User: What is the target, and where is the site?

Model: It is HypA, a hydrogenase maturation factor from Desulfobulbales. The site spans a helix, a strand near the C-terminus, an acidic loop and neighbouring strands and loops.

User: Here are the sequences.

Target: MHEFSLVQGLMEQLTKLAAEHEAKRILRVHVEIGRFSGVVADSFSFGFTALAPLAPLTRDAKLVIMSPTLQYGCRVCDQRTVKTGDAQPEHCPCCGSQDFFSLGDDDIILQQVEME

Starting antibody Fv: VH: QVQLLESGGKLVKPGGSLRLSCAASGFTFSDYRMIWIRQAPGKGLEWISYINSKGSNKIYADSLMGRFTISRDNAKNSLYLQMNSLRTEDTAVYYCARRGMLGGGGKIVNSAFAHWGQGTLVTVSS VL: DIVMTQSPLSLPVTPGEPASISCRSSQSLKNDIDINNLEWYLQKPGQSPQLLIYLVSNRASGVPDRFSGSGSGTDFTLKISRVEAEDAGVYYCMQRLNYQFTFGGGTKVEIK

Folding the sequences together gives this model.
């Protein structure tokens, strides 16, 4: 998936939100890049910088990329576990297993938009 | 207008299974993350499960111990909760809710649950 | 899991008097962009919960200005400056840091 097309999708979402709230300008956009999106943050930022100036709504918008939440599932009991921070759990709280698989979103998550 | 309508709640015996549905209308369902929340009679609110917009990431409250499965069908604008090995403590009103982009004062955030269904009652009893 | 603790559990109030509800979390609710992910909900008798306050202090649409929220980190407060009969119900705080959504135990506001 090409980062440019993902930024185009974000621009469409921002346009819908601005129309719903009768806003004229986007000031700041906070996104989380999903752990399994396959998206490189620098490439996404580059696409945003290229596309944002093309419309008055987004001309002055700034992009902020947030840290993704690390998530793990227990392979033995298939219980999903959400962990904060950067470390895999030592043991499954349900069955005690150390056998985990990684979890996370596969898209770009729009977390906050500042507009006027 | 945004509408969420839960269905499928009924009386079931302990150990039984039940699938709840939540029909969505008035918005682009495939753009939104969804959750299930329940409330036992006379008790507080308890979050059950989360599903991302594509259905590829699913998170459950630890108390469910793998007995429930959340799913969605974006073509049918529907959210589901498959409940297995039901226990009497699963007796509750079950709500679906949409995460909203809510705003005021020049800020919109992806956090609040402004849109809830009316709930569907599941009773687990001998 | 983040534990949310509300106090008091029950709050009888005379109409026209102020009310204050406390909510504490077992860890900071600030995310990496310094936003406290704390919301307040009101459940009136026989109804679904309704959003009252989001992001600690922002009133949802249609919420009267007698409702105000404050706090940061782990300590949060909902205040009602002059309680009215329609304010009766159970108030819940809720956190949603890191895709975990946990509610406080609720505070039942009763009008005397």
């Amino acid at each position: 998936m090409h980062e440019f097309s993902l930024v185009q999708g974000l621009m469409e979402q921002l346009t819908k939100l601005a129309a719903e709230h009768e806003a004229k300008r986007i000031l700041r956009v906070h996104v989380e890049i999903g752990r399994f999106s396959g998206v490189v943050a620098d490439s996404f930022s580059f696409g945003f910088t290229a596309l944002a100036p093309l419309a008055p709504l987004t001309r002055d918008a700034k992009l902020v990329i947030m840290s993704p939440t690390l998530q793990y599932g227990c392979r033995v009991c298939d219980q999903r576990t959400v962990k904060t921070g950067d470390a895999q759990p030592e043991h499954c709280p349900c069955c005690g297993s150390q056998d985990f698989f990684s979890l996370g979103d596969d898209d770009i998550i729009l977390q906050q938009v500042e507009m006027e | 207008q945004v509408q969420l309508l839960e269905s499928g709640g009924k009386l079931v015996k302990p150990g039984g299974s039940l699938r709840l549905s939540c029909a969505a209308s008035g918005f682009t369902f495939s753009d939104y993350r969804m959750i299930w929340i329940r409330q036992a009679p006379g008790k507080g609110l308890e979050w059950i499960s989360y599903i991302n917009s594509k259905g590829s990431n699913k998170i459950y409250a630890d108390s469910l111990m793998g007995r429930f499965t959340i799913s969605r069908d974006n073509a049918k604008n529907s959210l589901y909760l498959q409940m297995n090995s039901l226990r009497t403590e699963d007796t509750a009103v079950y709500y679906c809710a949409r995460r909203g982009m809510l705003g005021g004062g020049g800020k919109i955030v992806n956090s609040a649950f402004a849109h809830w269904g009316q709930g569907t009652l599941v009773t687990v009893s001998s | 899991d983040i534990v949310m603790t509300q106090s008091p559990l029950s709050l009888p109030v005379t109409p026209g008097e102020p009310a204050s509800i406390s909510c504490r979390s077992s860890q900071s609710l600030k995310n990496d962009i310094d936003i406290n992910n704390l919301e307040w909900y009101l459940q009136k008798p026989g109804q679904s919960p309704q959003l009252l306050i989001y992001l600690v202090s922002n009133r949802a649409s249609g919420v009267p200005d007698r409702f105000s929220g404050s706090g940061s980190g782990t300590d949060f407060t909902l205040k009602i400056s002059r309680v009215e009969a329609e304010d009766a119900g159970v108030y819940y705080c809720m956190q949603r840091l890191n895709y975990q959504f946990t509610f406080g135990g609720g505070t039942k506001v009763e009008i005397k």

How are changes judged?

Model: Every structure and outcome comes from a computed model of the interface, with nothing measured in a lab. Each step is compared with the working design, the best so far. Numbering is sequential along each chain, and antibody residues are marked heavy or light.

User: What does heavy p.Met101Phe do?

Model: It is predicted to be harmless. Phenylalanine rests against target Leu17 and Leu110 as methionine does, so this hydrophobic patch seems to accept either. The working design stays.

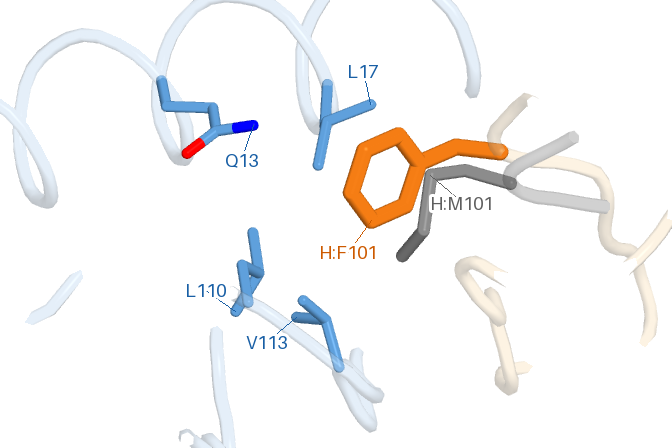
Heavy p.Met101Phe near target Leu17 and Leu110, with the old side chain gray, the new one orange and target residues blue. These views use one predicted model apiece and draw its polar contacts as dashes; the text follows the consensus of the predictions, so the two can differ.

User: And heavy p.Asn57Val/p.Ile59Glu/p.Ile108Ala?

Model: This is predicted to impair binding and is dropped. Originally, heavy Asn57 hydrogen-bonds to target Gln71 and Asp105, heavy Ile59 touches target Val82, and heavy Ile108 lies against target His21 and Met115. The variant cannot be placed reliably, so no single change can be blamed.

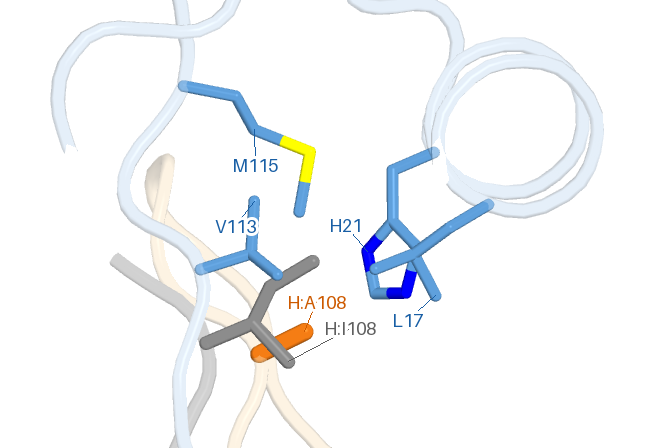
Heavy p.Ile108Ala with target Leu17, His21, Val113 and Met115.

User: What about light p.Tyr99Phe?

Model: It is predicted to bind more weakly, so tyrosine stays. Removing the hydroxyl removes a hydrogen bond to target Glu32, the likely cause. The ring also leaves target Thr69, and light Asp32 loses a hydrogen bond to target Ser67.

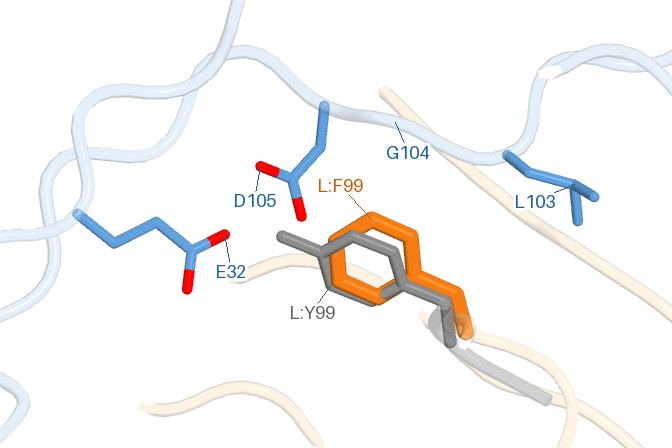
Light p.Tyr99Phe near target Glu32 and Asp105, with the old binder laid onto the new pose.

User: How about heavy p.Ser56Thr/p.Asn110Asp with light p.Asp32Trp?

Model: The set is predicted to be very harmful and is discarded. The original residues hydrogen-bond to the target: heavy Ser56 to Asp106, heavy Asn110 to the Leu110 and Gln111 backbone, and light Asp32 to Ser67. No trustworthy pose emerges to show which change matters.

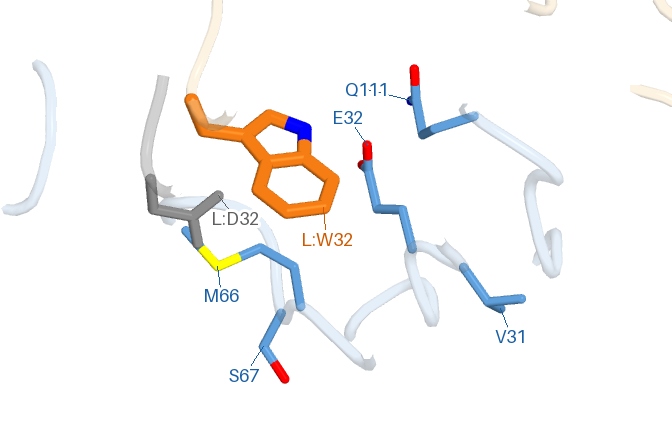
Light p.Asp32Trp with target Glu32, Met66 and Ser67.

User: And heavy p.Met101Trp/p.Ala112Gly with light p.Asp32Glu?

Model: This is predicted to bind more tightly and becomes the working design. Heavy Trp101 keeps target Leu17 and Leu110, and its broad ring also reaches Gln111 and Val113. Light Glu32 trades hydrogen bonds to target Ser67 for a salt bridge with target Arg35. Heavy 112 has no steady contact either way.

The pose shifts, adding salt bridges from heavy Asp31 to target Lys16 and heavy Asp62 to target Arg80. Fuller packing and charge pairing plausibly help, but the credit belongs to the set.

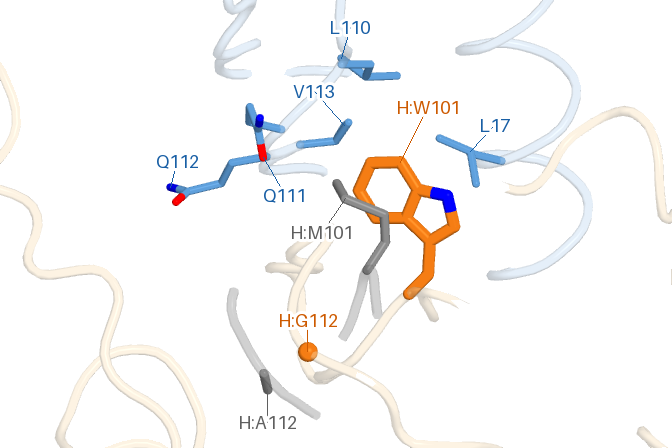
Heavy p.Met101Trp/p.Ala112Gly with target Leu17, Leu110, Gln111 and Val113.

User: What does light p.Ile33Asn do?

Model: It is predicted to improve binding and is carried forward. Isoleucine sits against target Met66, which asparagine only grazes, so the benefit may be indirect. Heavy Tyr50 and Asn52 gain hydrogen bonds to target Asp105, and heavy Asp31 meets target Gln13, though heavy Asn110 loses its bond to the target Leu110 backbone.

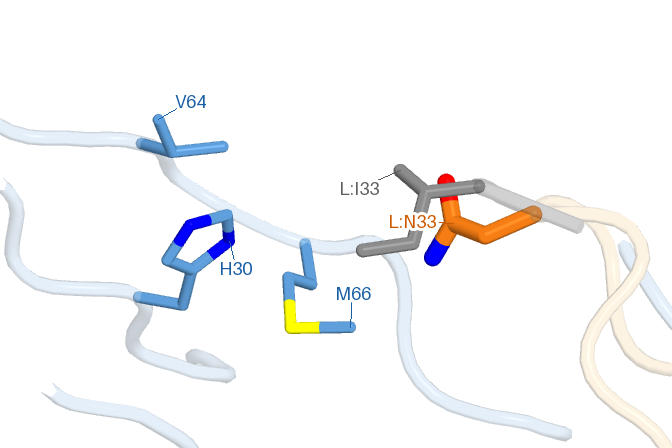
Light p.Ile33Asn with target His30, Val64 and Met66.

User: And heavy p.Asn57Ser/p.Ile108Val with light p.Asn98Ser?

Model: Predicted binding is about unchanged, and the working design stands. Heavy Ser57 adds hydrogen bonding to target Asp106, and light Ser98 to target Gln71. The shorter heavy Val108 loses target Leu17 but keeps its backbone bond to target Val113. Gains and losses may cancel.

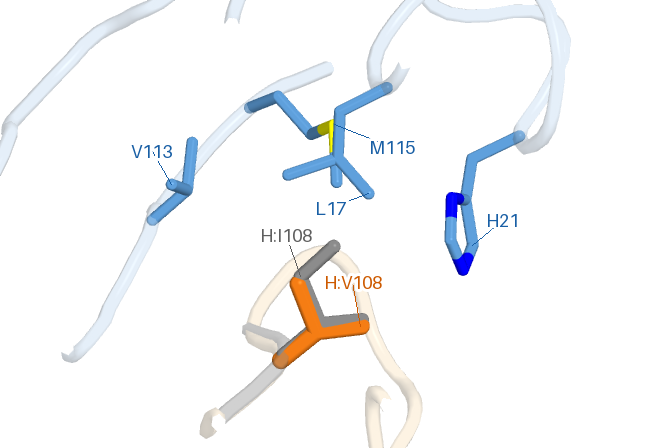
Heavy p.Ile108Val with target Leu17, His21, Val113 and Met115.

User: What about heavy p.Trp101Pro?

Model: Proline is predicted to impair binding severely and is rejected. The model finds no dependable pose. Proline probably cannot cover target Leu17 and Leu110 as methionine, phenylalanine and tryptophan do, and it may distort heavy CDR3.

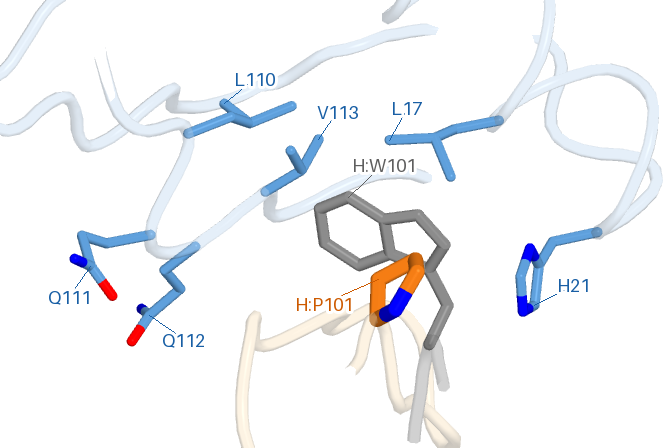
Heavy p.Trp101Pro with target Leu17, Leu110, Gln111 and Val113.

User: How do heavy p.Asp31Tyr/p.Gly106Leu and light p.Tyr99Leu fare?

Model: Together they are predicted to be harmless, but are not adopted. Heavy Tyr31 keeps target Gln13 while giving up the Lys16 salt bridge. Heavy Leu106 retains backbone bonding to target Met115 and adds contact with Glu116. Light Leu99 hardly reaches target Asp105, which tyrosine touches. That tyrosine already lacks its bond to target Glu32, perhaps making it easier to replace now.

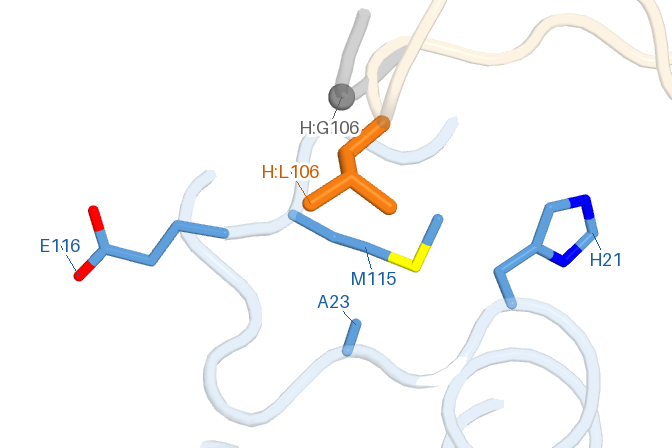
Heavy p.Gly106Leu with target His21, Met115 and Glu116.

User: And heavy p.Asn110Trp?

Model: It is predicted to bind much more weakly, so asparagine stays. Backbone bonding and packing with target Gln111 both survive, so local contacts do not explain the drop. Contacts with target Gln13, Thr84 and Asp105 are lost elsewhere, hinting that the bulk disturbs the wider fit.

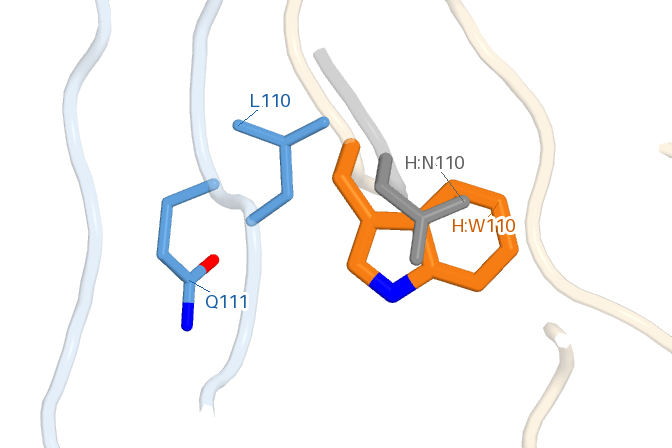
Heavy p.Asn110Trp with target Leu110 and Gln111.

User: What about heavy p.Ile108Tyr?

Model: This is predicted to be neutral, and isoleucine remains. Tyrosine loses target Leu17 but still lies against His21 and Met115 and bonds to the Val113 backbone. That bond needs no particular side chain, which may explain the tolerance.

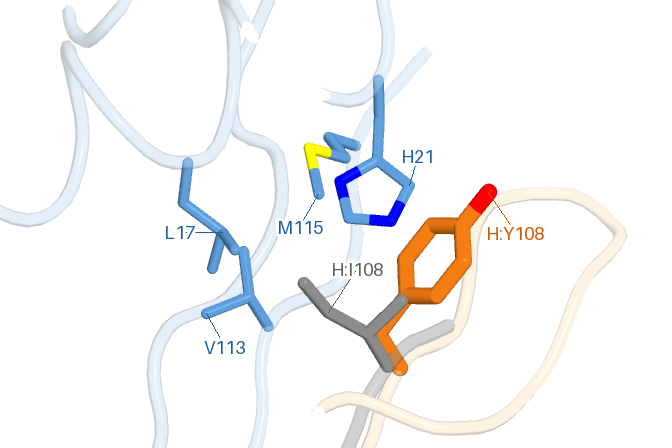
Heavy p.Ile108Tyr with target Leu17, His21, Val113 and Met115.

User: And heavy p.Arg33Tyr/p.Tyr50Glu/p.Ile59Ala?

Model: The combination is predicted to be strongly harmful and is set aside. Heavy 33 swaps its salt bridge with target Asp105 for a hydrogen bond and leaves target Ile109. Heavy 50 loses its hydrogen bond to that aspartate, and heavy 59 its faint contact with target Arg80. Removing positive charge and adding negative charge probably suits the acidic loop poorly.

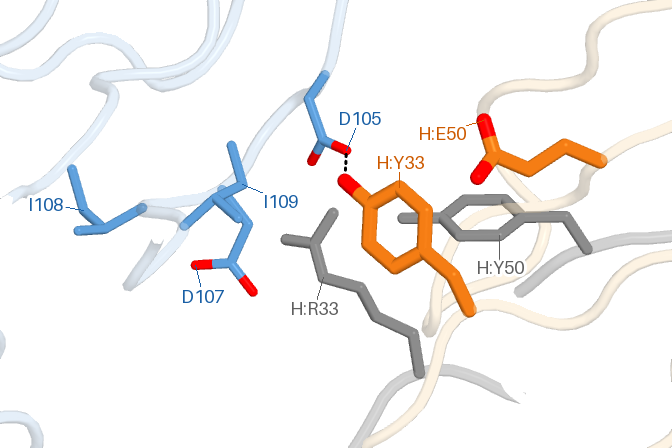
Heavy p.Arg33Tyr/p.Tyr50Glu with target Asp105, Asp107 and Ile109.

User: What does heavy p.Lys107Gln do?

Model: It is predicted to leave binding about the same, so lysine stays. Both long, polar side chains lie along target Gln112 and Glu114, suggesting the charge is dispensable.

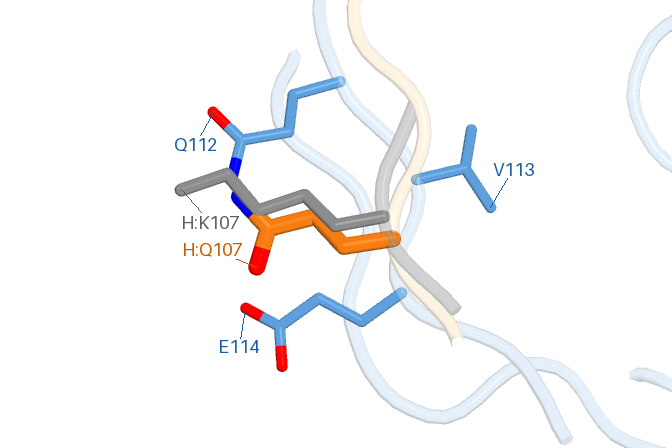
Heavy p.Lys107Gln with target Gln112, Val113 and Glu114.

User: How about heavy p.Ser56Asn/p.Lys107Ile with light p.Glu32Thr?

Model: Much weaker binding is predicted, and the set is dropped. The antibody adopts a different pose, with heavy Ile107 leaving target Gln112 and Glu114 for a hydrophobic patch including Leu6, Leu10 and Phe44. Heavy 56 loses its hydrogen bond to target Asp106, and light 32 its bond to the target Gly85 backbone, which it holds in the working design. Any of these changes could drive the move.

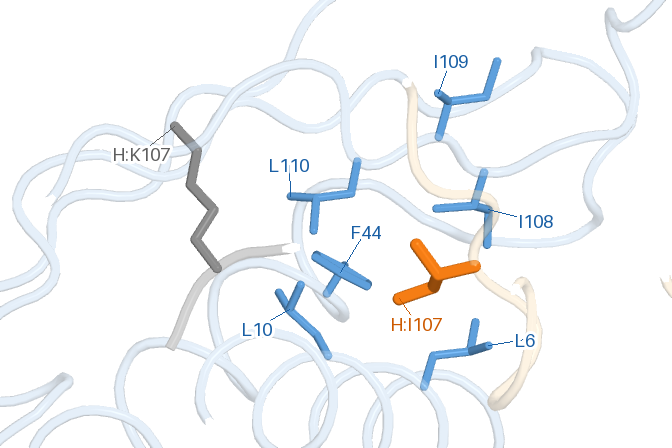
Heavy p.Lys107Ile with target Leu6, Leu10 and Phe44, with the old binder laid onto the new pose.

User: And heavy p.Asn110Pro?

Model: It is predicted to impair binding greatly and is not kept. Proline still touches target Gln111, but the backbone hydrogen bond disappears, plausibly because proline has no amide hydrogen, and the pose shifts. Tryptophan keeps that bond and also fares badly, so side-chain fit likely matters too.

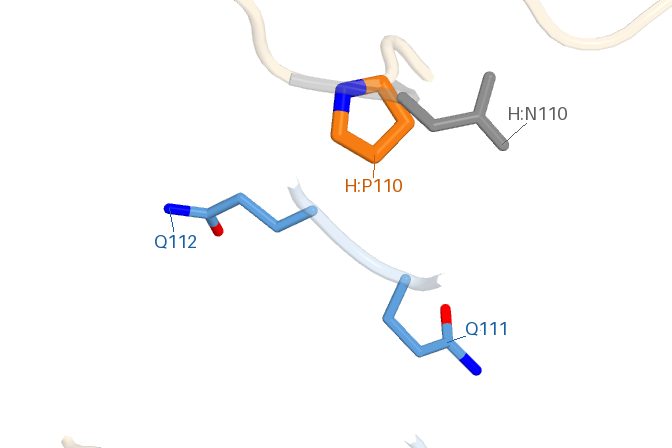
Heavy p.Asn110Pro with target Gln111 and Gln112, with the old binder laid onto the new pose.

User: What about heavy p.Ile108Met with light p.Lys30His/p.Leu97Thr?

Model: This is predicted to bind more weakly, leaving the working design in place. Heavy Met108 loses target Leu17, light 97 leaves target Thr69, and light 30 has no stable contact before or after. Valine and tyrosine at heavy 108 lose that leucine without a predicted penalty, so the cause may lie elsewhere.

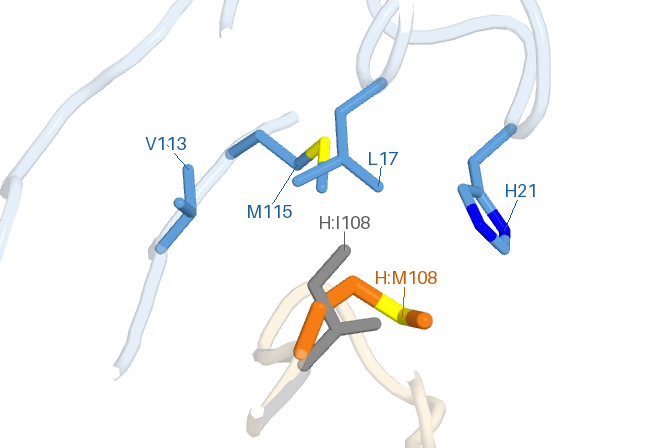
Heavy p.Ile108Met with target Leu17, His21, Val113 and Met115.

User: Which design is best overall?

Model: The one carrying heavy p.Met101Trp/p.Ala112Gly and light p.Asp32Glu/p.Ile33Asn. It is predicted to bind far more tightly than the start, with a confidently modelled interface.

Final design: VH: QVQLLESGGKLVKPGGSLRLSCAASGFTFSDYRMIWIRQAPGKGLEWISYINSKGSNKIYADSLMGRFTISRDNAKNSLYLQMNSLRTEDTAVYYCARRGWLGGGGKIVNSGFAHWGQGTLVTVSS VL: DIVMTQSPLSLPVTPGEPASISCRSSQSLKNENDINNLEWYLQKPGQSPQLLIYLVSNRASGVPDRFSGSGSGTDFTLKISRVEAEDAGVYYCMQRLNYQFTFGGGTKVEIK

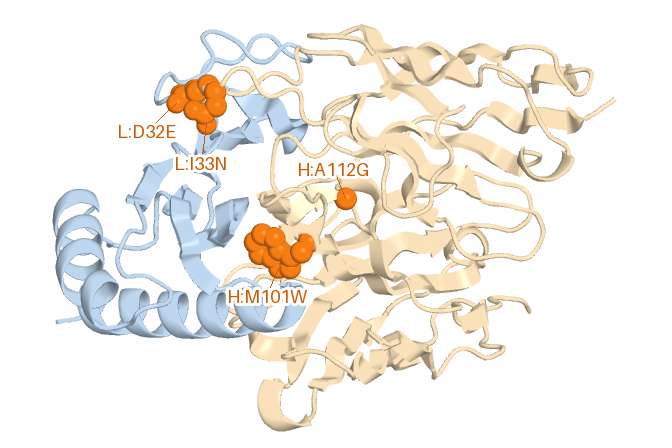
The whole final complex, with the target pale blue, the binder pale orange and side chains differing from the start as orange spheres.

User: So what does this target want from a binder?

Model: The predictions favor a heavy CDR3 that pairs backbone to backbone with target Gln111, Val113 and Met115, through heavy 110, 108 and 106. They favor a large hydrophobic side chain at heavy 101 over target Leu17 and Leu110, and asparagine at heavy 110. Heavy 107 takes lysine or glutamine, and heavy 108 isoleucine or tyrosine.

At the acidic loop, they favor positive charge and hydrogen-bond donors: heavy Arg33, Tyr50, Asn52 and Ser56 facing target Asp105 and Asp106. On the light chain, asparagine beats isoleucine at 33, and glutamate at 32 belongs to a favored set.

They disfavor proline at heavy 101 or 110, tryptophan at heavy 110 and, in the starting pose, removing the hydroxyl of light Tyr99. Making the surface opposite the acidic loop more negative also looks unfavorable, though that evidence comes from combined changes.